# Reading an antibody interface with a salmonid rapsyn fragment

Target sequence: MGQDQTKQQVEKGLKLYQANQTDKALHVWTKVLEKTSDPGGKFRVLGCLITAHSEMGKYKEMLKVKQRERESPCQIH

Starting antibody Fv: VH: QVQLQQSGAELMKPGASVKISCKSTGYLFAYQPVEWIKQRPGHGLEWIGEIFPFGGYTNYNEKFKGKATFTADTSSNTAYMQLSSLTFEDSAVYYCARPGPLPSLDFPFYWGQGTSVTVSS VL: DIVMTQSPSSLSASLGGRVTITCKASQDISRFLGWYQHRPGKGPRLLIHYTSTLAPGIPSRFSGGGSGRDYSFNISNLEPEDIATYYCLQTSSGLTFGGGTKLEIK

Backbone model:
């Protein structure tokens, strides 16, 4: 996978992510990471994957906190 | 919250070298690029290059090859730019910048406060 | 290297007015183009990324468009805080800023 195709596929993943199709975005970026021969593109798509997983983890932790507040007498002020 | 803190202003003589630091607070330091930008009075903004701290991959604007050298220390979340063989044309404000959250990953969004370098006799 | 040609180099406009700034790339940049504001005494600020998408917190009186090599940026309902220099940035291959447009409010 060359430089031009790598950039196009990274952009495809970004559009999917913006549209809340996160699993599809991760799939596209994972394929780019496996197939690209462009070193700059490899580091950029790794950044996409790690950032997306970090943002997903923050969202999941936020949901866990809200659930604990409903189910636990412990108060967080 | 990502914040970028640059080292202070530098007064230098021609022919010397200077090293500018850019410390970021953020868990993604290693996996996102640090961009370096020059603003010379009257000349607008000019991209110098970038470093990906994980793995140390660098990409330089051809104009700045031999002038600028990037390094990074992932243990301290700090990127560095060294400017060598300083001339009066190197007098500028130098910015570090990092991309924002997805989907704006390709565009510098978080900026340091700038480091003024003045080269005079 | 991709060259960005930004026009005009300076503008004067009235409060409440509308301005247009253009950038032309030396090759197709596939909408990998952003617009930045640089006010005196402040750092650069991303306004628009990927040609037409507003950055977080940027009001809709800022807008952008274009494709291929030709891109435009608009500010409507000009306010005094809009006094700044504006830059396009391509991110298709490396990063290249346009030459800048200095906006003055008369």
């Amino acid at each position: 996978m060359g430089q031009d195709q790598t950039k196009q596929q990274v952009e495809k993943g970004l559009k999917l992510y913006q549209a809340n199709q996160t699993d599809k975005a991760l799939h596209v970026w994972t394929k780019v990471l496996e197939k690209t021969s462009d070193p700059g593109g490899k580091f950029r798509v790794l950044g996409c994957l790690i950032t997306a997983h970090s943002e997903m983890g923050k969202y999941k932790e936020m949901l866990k906190v809200k659930q604990r507040e409903r189910e636990s007498p412990c108060q967080i002020h | 919250q990502v914040q970028l803190q640059q080292s202070g202003a530098e007064l230098m003589k021609p022919g010397a070298s200077v090293k500018i630091s850019c410390k970021s607070t953020g868990y993604l330091f290693a996996y996102q690029p640090v961009e370096w930008i020059k603003q010379r009075p009257g000349h607008g903004l000019e991209w110098i290059g970038e470093i990906f701290p994980f793995g140390g991959y660098t990409n330089y604007n051809e104009k700045f090859k031999g002038k600028a050298t990037f390094t990074a220390d992932t243990s301290s979340n700090t990127a560095y730019m060294q400017l060598s063989s300083l001339t009066f044309e190197d007098s500028a404000v130098y910015y570090c910048a990092r991309p924002g959250p997805l989907p704006s990953l390709d565009f510098p969004f978080y900026w340091g406060q700038g480091t003024s370098v003045t080269v005079s006799s | 290297d991709i060259v960005m040609t930004q026009s005009p180099s300076s503008l004067s406009a009235s409060l409440g007015g509308r301005v247009t700034i253009t950038c032309k790339a030396s090759q197709d940049i596939s909408r990998f183009l952003g617009w930045y504001q640089h006010r005196p005494g402040k750092g650069p600020r991303l306004l628009i990324h990927y040609t037409s998408t507003l950055a977080p917190g940027i009001p809709s009186r800022f807008s952008g468009g274009g494709s291929g090599r030709d891109y435009s940026f608009n500010i409507s309902n000009l306010e005094p805080e809009d006094i700044a220099t504006y830059y396009c940035l391509q991110t298709s291959s490396g990063l290249t800023f346009g030459g800048g447009t200095k906006l003055e409010i008369k």

The target comes from a Salmonidae rapsyn myristoylation/linker region N-terminal domain-containing protein. The site is helical, with charged target residues such as K7, E11 and R44 alongside nonpolar ones such as L14, F43 and I50. Numbering runs sequentially along each chain and follows no antibody convention. All structures and changes in binding described here are computed, not measured.

## The CDR-H1 and light-chain contacts

Would heavy-chain Q32->F / light-chain F32->Y make the binder better?

Prediction: Probably not; it looks worse. In the parent, meaning the best design so far, heavy-chain Q32 hydrogen-bonds to target T51 and light-chain F32 rests against target E11. The mutant cannot be placed reliably, and neither swap can be blamed alone.

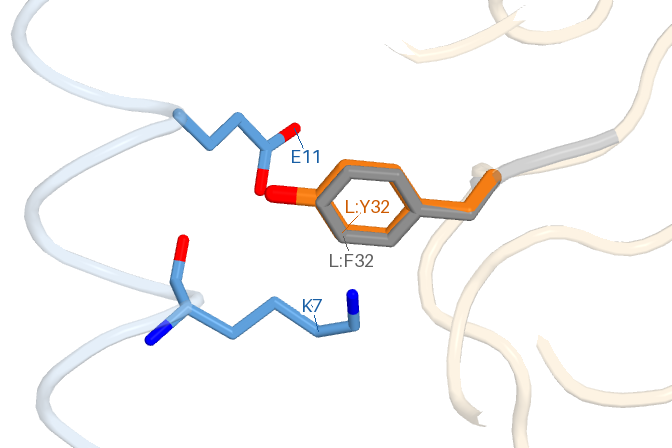
Light-chain F32->Y overlaid on the parent's pose near target K7 and E11, with the old side chain gray, the new one orange and target residues blue. In every panel, a dashed line is a polar contact in that particular model; the text goes by what most predictions agree on, which may be fewer bonds.

Would light-chain S92->D bind better or worse than the parent?

Prediction: Worse. The serine's backbone hydrogen-bonds to target K7. An acid near a lysine might seem attractive, but the mutant's pose is too uncertain to show a salt bridge or explain the loss.

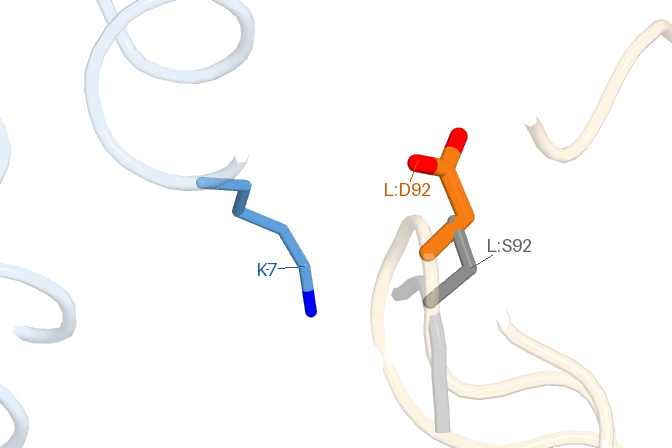
Light-chain S92->D beside target K7.

## The CDR-H3 tip and the CDR-H2 aromatics

Is heavy-chain L105->I a gain, a loss or neutral for binding?

Prediction: A gain, and the swap is kept. Both side chains contact target C48, while heavy-chain P103 now meets target L14. Isoleucine branches closer to the backbone, which may settle the loop against this nonpolar patch.

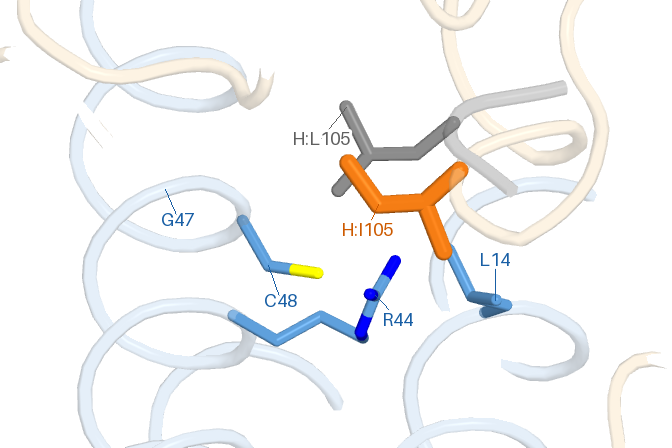
Heavy-chain L105->I among target L14, R44, G47 and C48.

Would heavy-chain F54->M / Y57->D improve the binder?

Prediction: Probably not; it looks far worse. In the parent, F54 lies against target L46, and Y57 covers target P39, G40 and F43. No dependable pose emerges for the mutant. Removing both rings and bringing a charge to a nonpolar surface is a plausible cause.

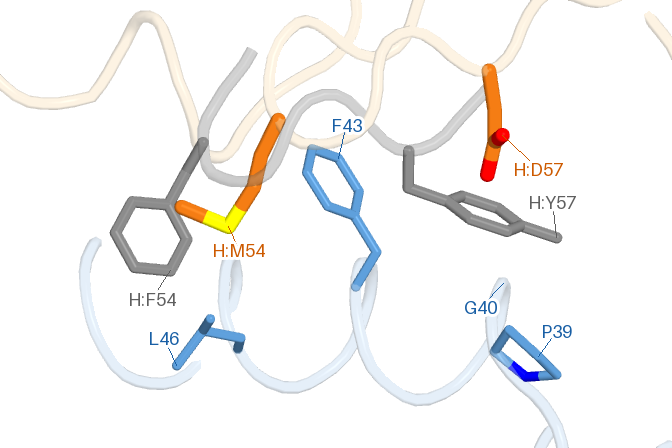
Heavy-chain F54->M / Y57->D with target P39, G40, F43 and L46.

Would heavy-chain P103->T bind better or worse than the parent?

Prediction: Better, so this becomes the parent. Proline touches target L14, whereas threonine meets target Q18 and heavy-chain I105 takes over the L14 contact. A small polar residue may suit the glutamine while freeing the backbone from proline's constraint.

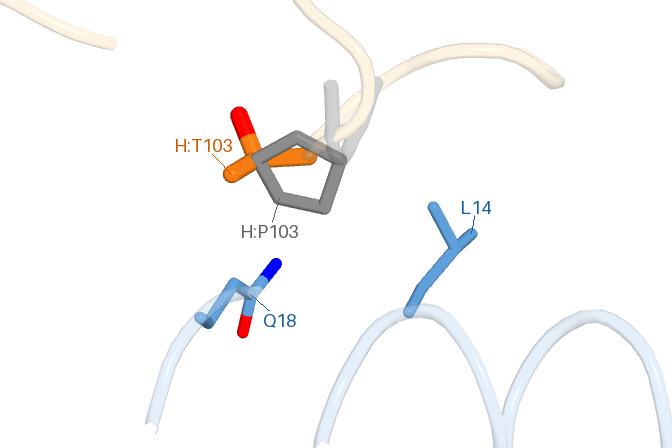
Heavy-chain P103->T near target L14 and Q18.

Is heavy-chain T103->K a gain, a loss or neutral?

Prediction: Neutral, and threonine stays. Lysine keeps the contact with target Q18, adds a backbone hydrogen bond to it and reaches target Y17. The cost of ordering a long, charged side chain may offset these additions.

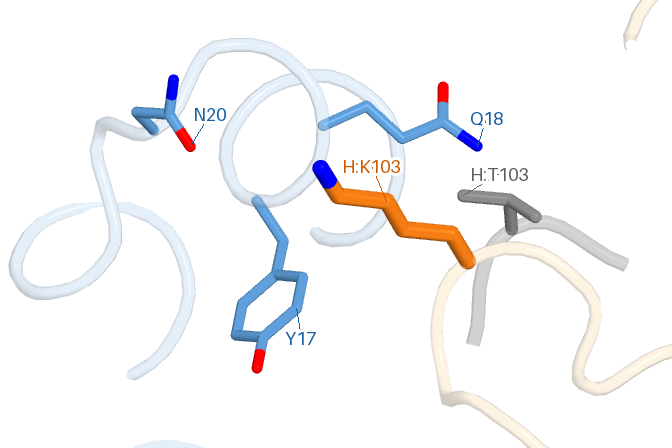
Heavy-chain T103->K with target Y17, Q18 and N20.

Would heavy-chain Y31->N / I105->L make a better binder?

Prediction: Probably not; it looks much worse. The parent's Y31 leans on target I50, and its I105 on target L14 and C48. The mutant's placement is uncertain, but it gives up an aromatic ring and reverses an earlier favorable swap, either of which could hurt.

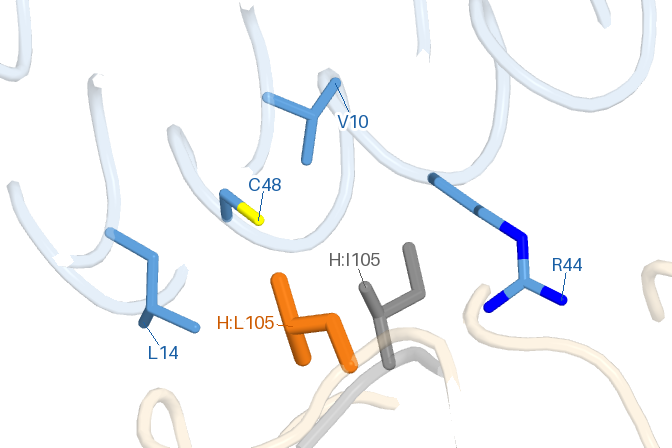
Heavy-chain I105->L among target V10, L14, R44 and C48.

Would heavy-chain F52->L / light-chain S93->N bind better or worse?

Prediction: Worse than the parent. Heavy-chain F52 sits against target F43 and R44, while light-chain S93 only grazes target Q3. Leucine lacks the flat face that suits aromatic and arginine neighbors, although without a reliable pose or separate swaps this explanation is tentative.

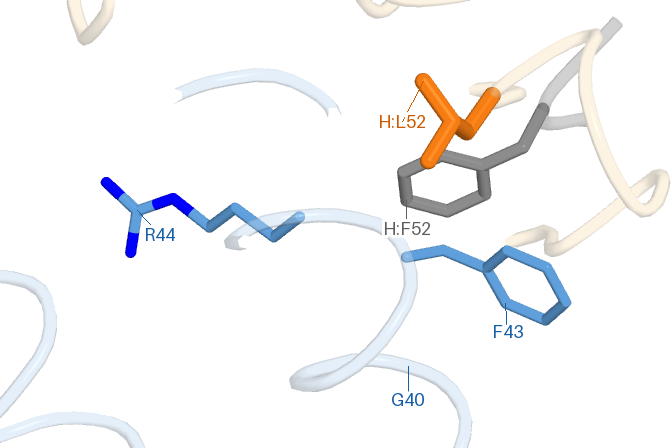
Heavy-chain F52->L beside target G40, F43 and R44.

## Around CDR-L1 and CDR-H1

Does light-chain R31->Q count as a gain, a loss or neutral?

Prediction: Neutral, so arginine remains. Neither residue holds a lasting contact with the target, which suggests that the charge here matters little in this parent.

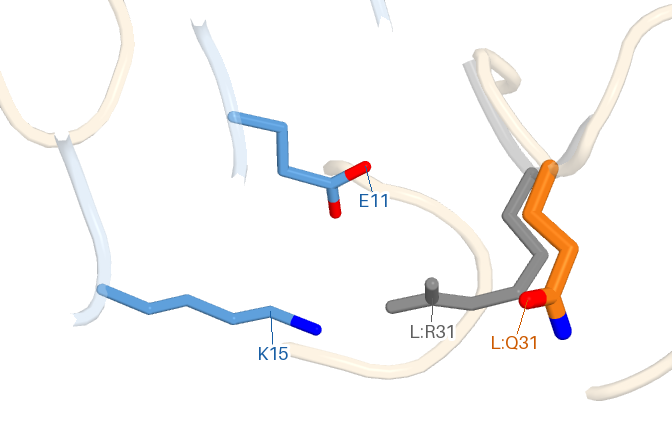
Light-chain R31->Q with target E11 and K15.

Would heavy-chain Q32->L improve the binder?

Prediction: Probably, yes, and it is carried forward. Glutamine's hydrogen bond to target T51 gives way to leucine resting on target G47. Glycine leaves a hollow on a helix surface, which leucine may fill.

The surrounding contacts shift too. Heavy-chain P33 meets target R44, heavy-chain E35 forms a salt bridge with that arginine, and heavy-chain F52 reaches target G40. Heavy-chain F54, T103 and I105 release target L46, Q18 and L14, respectively.

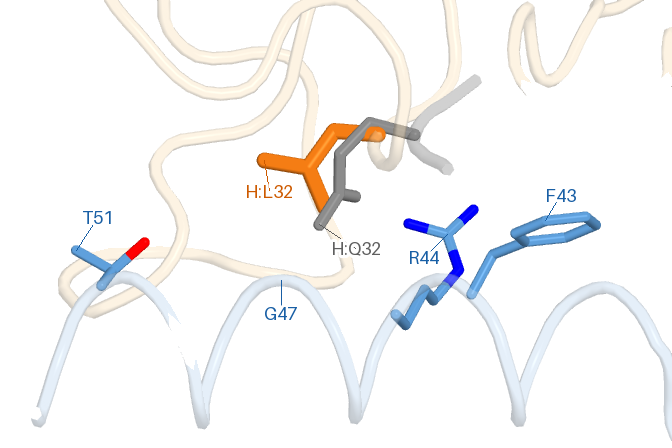
Heavy-chain Q32->L among target F43, R44, G47 and T51.

Would heavy-chain Y27->H / I105->L bind better or worse than the parent?

Prediction: Far worse, with no trustworthy pose. The parent's Y27 has no stable target partner, whereas its I105 nestles against target V10, R44 and C48 and makes a backbone hydrogen bond to R44. The return to leucine is the likelier cause, given the earlier single swap, though histidine may contribute.

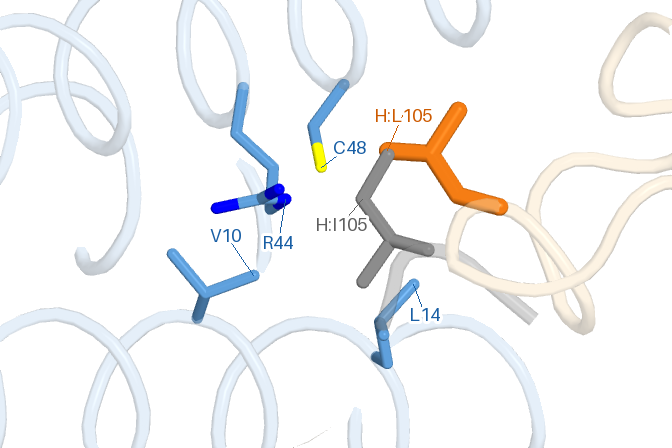
Heavy-chain I105->L with target V10, L14, R44 and C48.

Is heavy-chain T103->D / light-chain F32->Y a gain, a loss or neutral?

Prediction: A large loss. Threonine skims target L14 and Q18, and aspartate skims only Q18. Tyrosine keeps phenylalanine's contact with target K7 and adds a hydrogen bond to target E11. However, heavy-chain P33 and I105 stop packing against target R44, and light-chain Y50 leaves target L14. Those losses may outweigh the new bond.

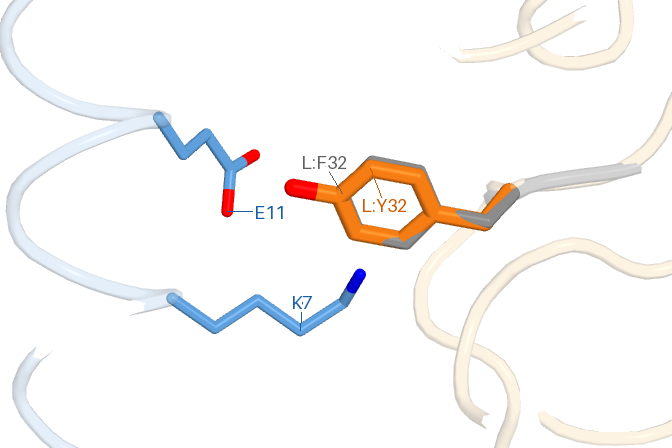
Light-chain F32->Y near target K7 and E11, with the parent overlaid on the mutant's pose.

## The CDR-H3 flanks and neighboring loops

Would heavy-chain S104->T / D106->F make the binder better?

Prediction: Probably not; it looks unchanged, and the parent stays. Neither residue at 104 engages the target steadily. At 106, a salt bridge to target K7 is exchanged for ring contacts with target K7, V10 and R44.

Heavy-chain T103 regains target Q18, but heavy-chain P33 and P101 lose target R44 and T51, respectively, and light-chain R31 loses a salt bridge to target E11. These changes may cancel.

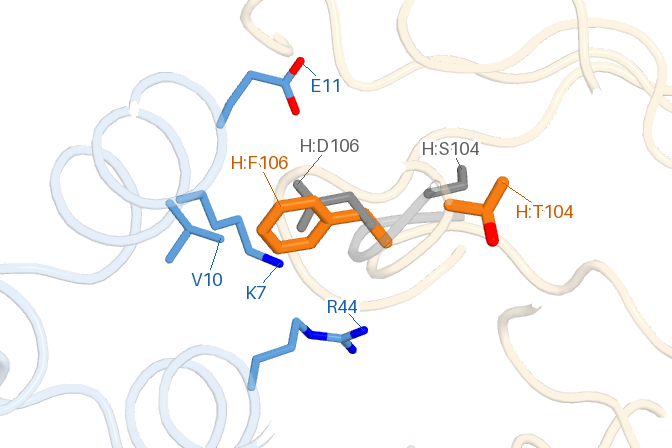
Heavy-chain S104->T / D106->F with target K7, V10, E11 and R44.

Would heavy-chain D106->F / F109->Y bind better or worse than the parent?

Prediction: Better, and both swaps are kept. F106 again replaces the salt bridge with packing against target K7, V10 and R44, plausibly using the hydrocarbon stems of the charged residues. Position 109 has no persistent contact before or after.

Light-chain S92 gains a backbone hydrogen bond to target K7, and light-chain Y50 loses target L14. Light-chain R31 gives up its bridge to target E11 but also escapes the like charge of target K15. Since D106->F also appears in a neutral pair, it cannot take sole credit.

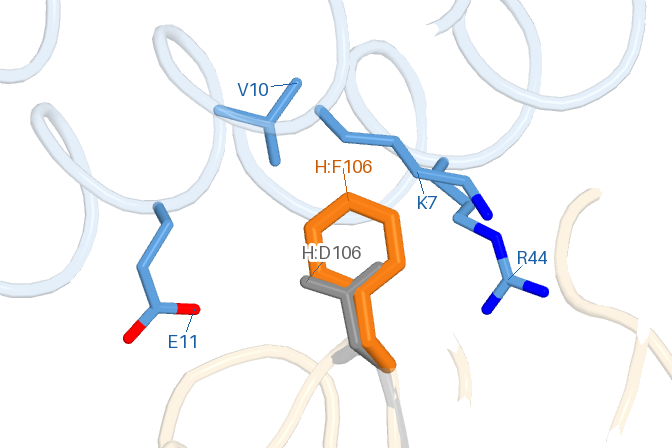
Heavy-chain D106->F among target K7, V10, E11 and R44.

Is heavy-chain Y31->F / E50->L a gain, a loss or neutral?

Prediction: A loss. Phenylalanine retains tyrosine's contacts with target L46 and I50 and extends to target F43 and G47. Leucine, however, only brushes target R44, where glutamate forms a salt bridge. Losing that charge pairing probably costs more than the wider packing returns.

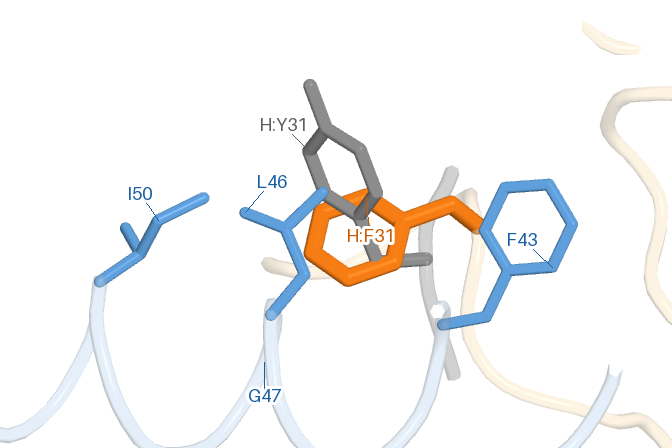
Heavy-chain Y31->F beside target F43, L46, G47 and I50.

Would heavy-chain G100->R / F107->Y improve the binder?

Prediction: Probably, yes, and both join the parent. Neither position touches the target consistently, before or after. Heavy-chain I105 recovers target L14, while heavy-chain P33 loses target R44. An effect on loop shape is possible, but the contacts do not clearly explain the result.

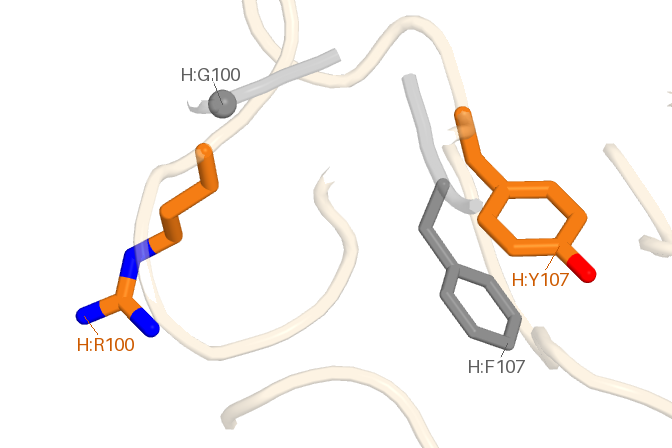
Heavy-chain G100->R / F107->Y, with no target residue near enough to draw.

Would heavy-chain F106->Y bind better or worse than the parent?

Prediction: Neither; about the same, so phenylalanine stays. Both rings lie against target K7, V10 and R44, suggesting that the hydroxyl is tolerated but adds little.

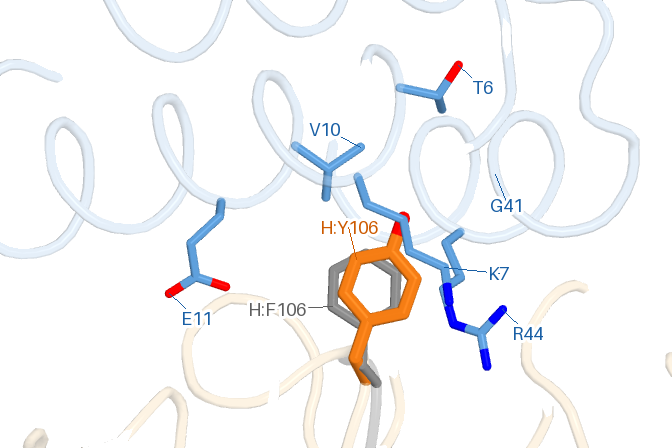
Heavy-chain F106->Y with target K7, V10, E11 and R44.

Is heavy-chain L32->G / light-chain Y50->W a gain, a loss or neutral?

Prediction: A loss. Glycine gives up leucine's contact with target G47, while tryptophan meets target E11 and K15 just as tyrosine does. Emptying the space over G47 is the more evident explanation, though the bulkier ring could also matter.

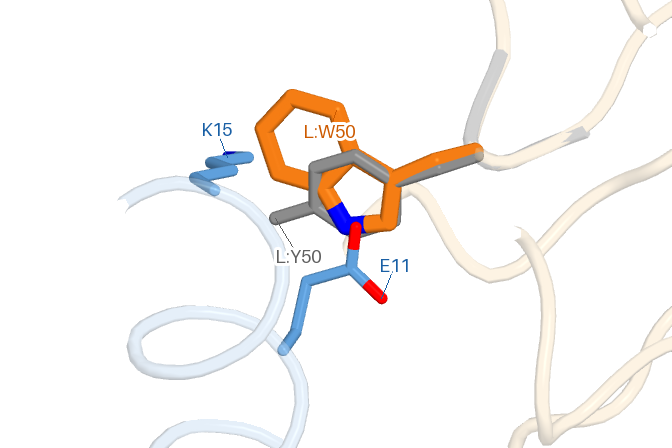
Light-chain Y50->W beside target E11 and K15.

## The whole interface

The best design carries heavy-chain Q32->L / G100->R / P103->T / L105->I / D106->F / F107->Y / F109->Y, with the light chain unchanged. It is predicted to bind far better than the start, and its interface is modelled with confidence.

Final sequence: VH: QVQLQQSGAELMKPGASVKISCKSTGYLFAYLPVEWIKQRPGHGLEWIGEIFPFGGYTNYNEKFKGKATFTADTSSNTAYMQLSSLTFEDSAVYYCARPRPLTSIFYPYYWGQGTSVTVSS VL: DIVMTQSPSSLSASLGGRVTITCKASQDISRFLGWYQHRPGKGPRLLIHYTSTLAPGIPSRFSGGGSGRDYSFNISNLEPEDIATYYCLQTSSGLTFGGGTKLEIK

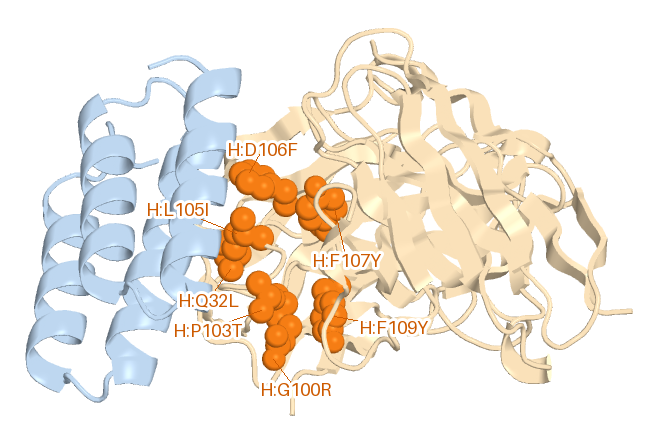
The final complex, with the target pale blue, the binder pale orange and side chains that differ from the start as orange spheres.

The predictions favor a nonpolar CDR-H3 at the center of the site. Heavy-chain L102, never varied, lies against target Y17, W29, C48, T51 and A52. Heavy-chain 105 prefers isoleucine to leucine beside target L14, R44 and C48, and heavy-chain 106 accepts phenylalanine or tyrosine against target K7, V10 and R44. Threonine or lysine serves at heavy-chain 103, and leucine at heavy-chain 32 suits target G47.

Around this center, the favored design keeps aromatic rings at heavy-chain 31, 52 and 57 along the target helix from P39 to I50, and acids at heavy-chain 35 and 50 paired with target R44. Light-chain F32 and Y50 cover the region around target E11, while light-chain T91 and S92 make backbone hydrogen bonds to target K7.

The predictions disfavor aspartate at light-chain 92 and leucine at heavy-chain 105. With less certainty, because the swaps come in pairs, they also argue against removing the heavy-chain rings, taking an acid away from target R44, placing glycine or phenylalanine at heavy-chain 32, or introducing aspartate at heavy-chain 103 or tyrosine at light-chain 32.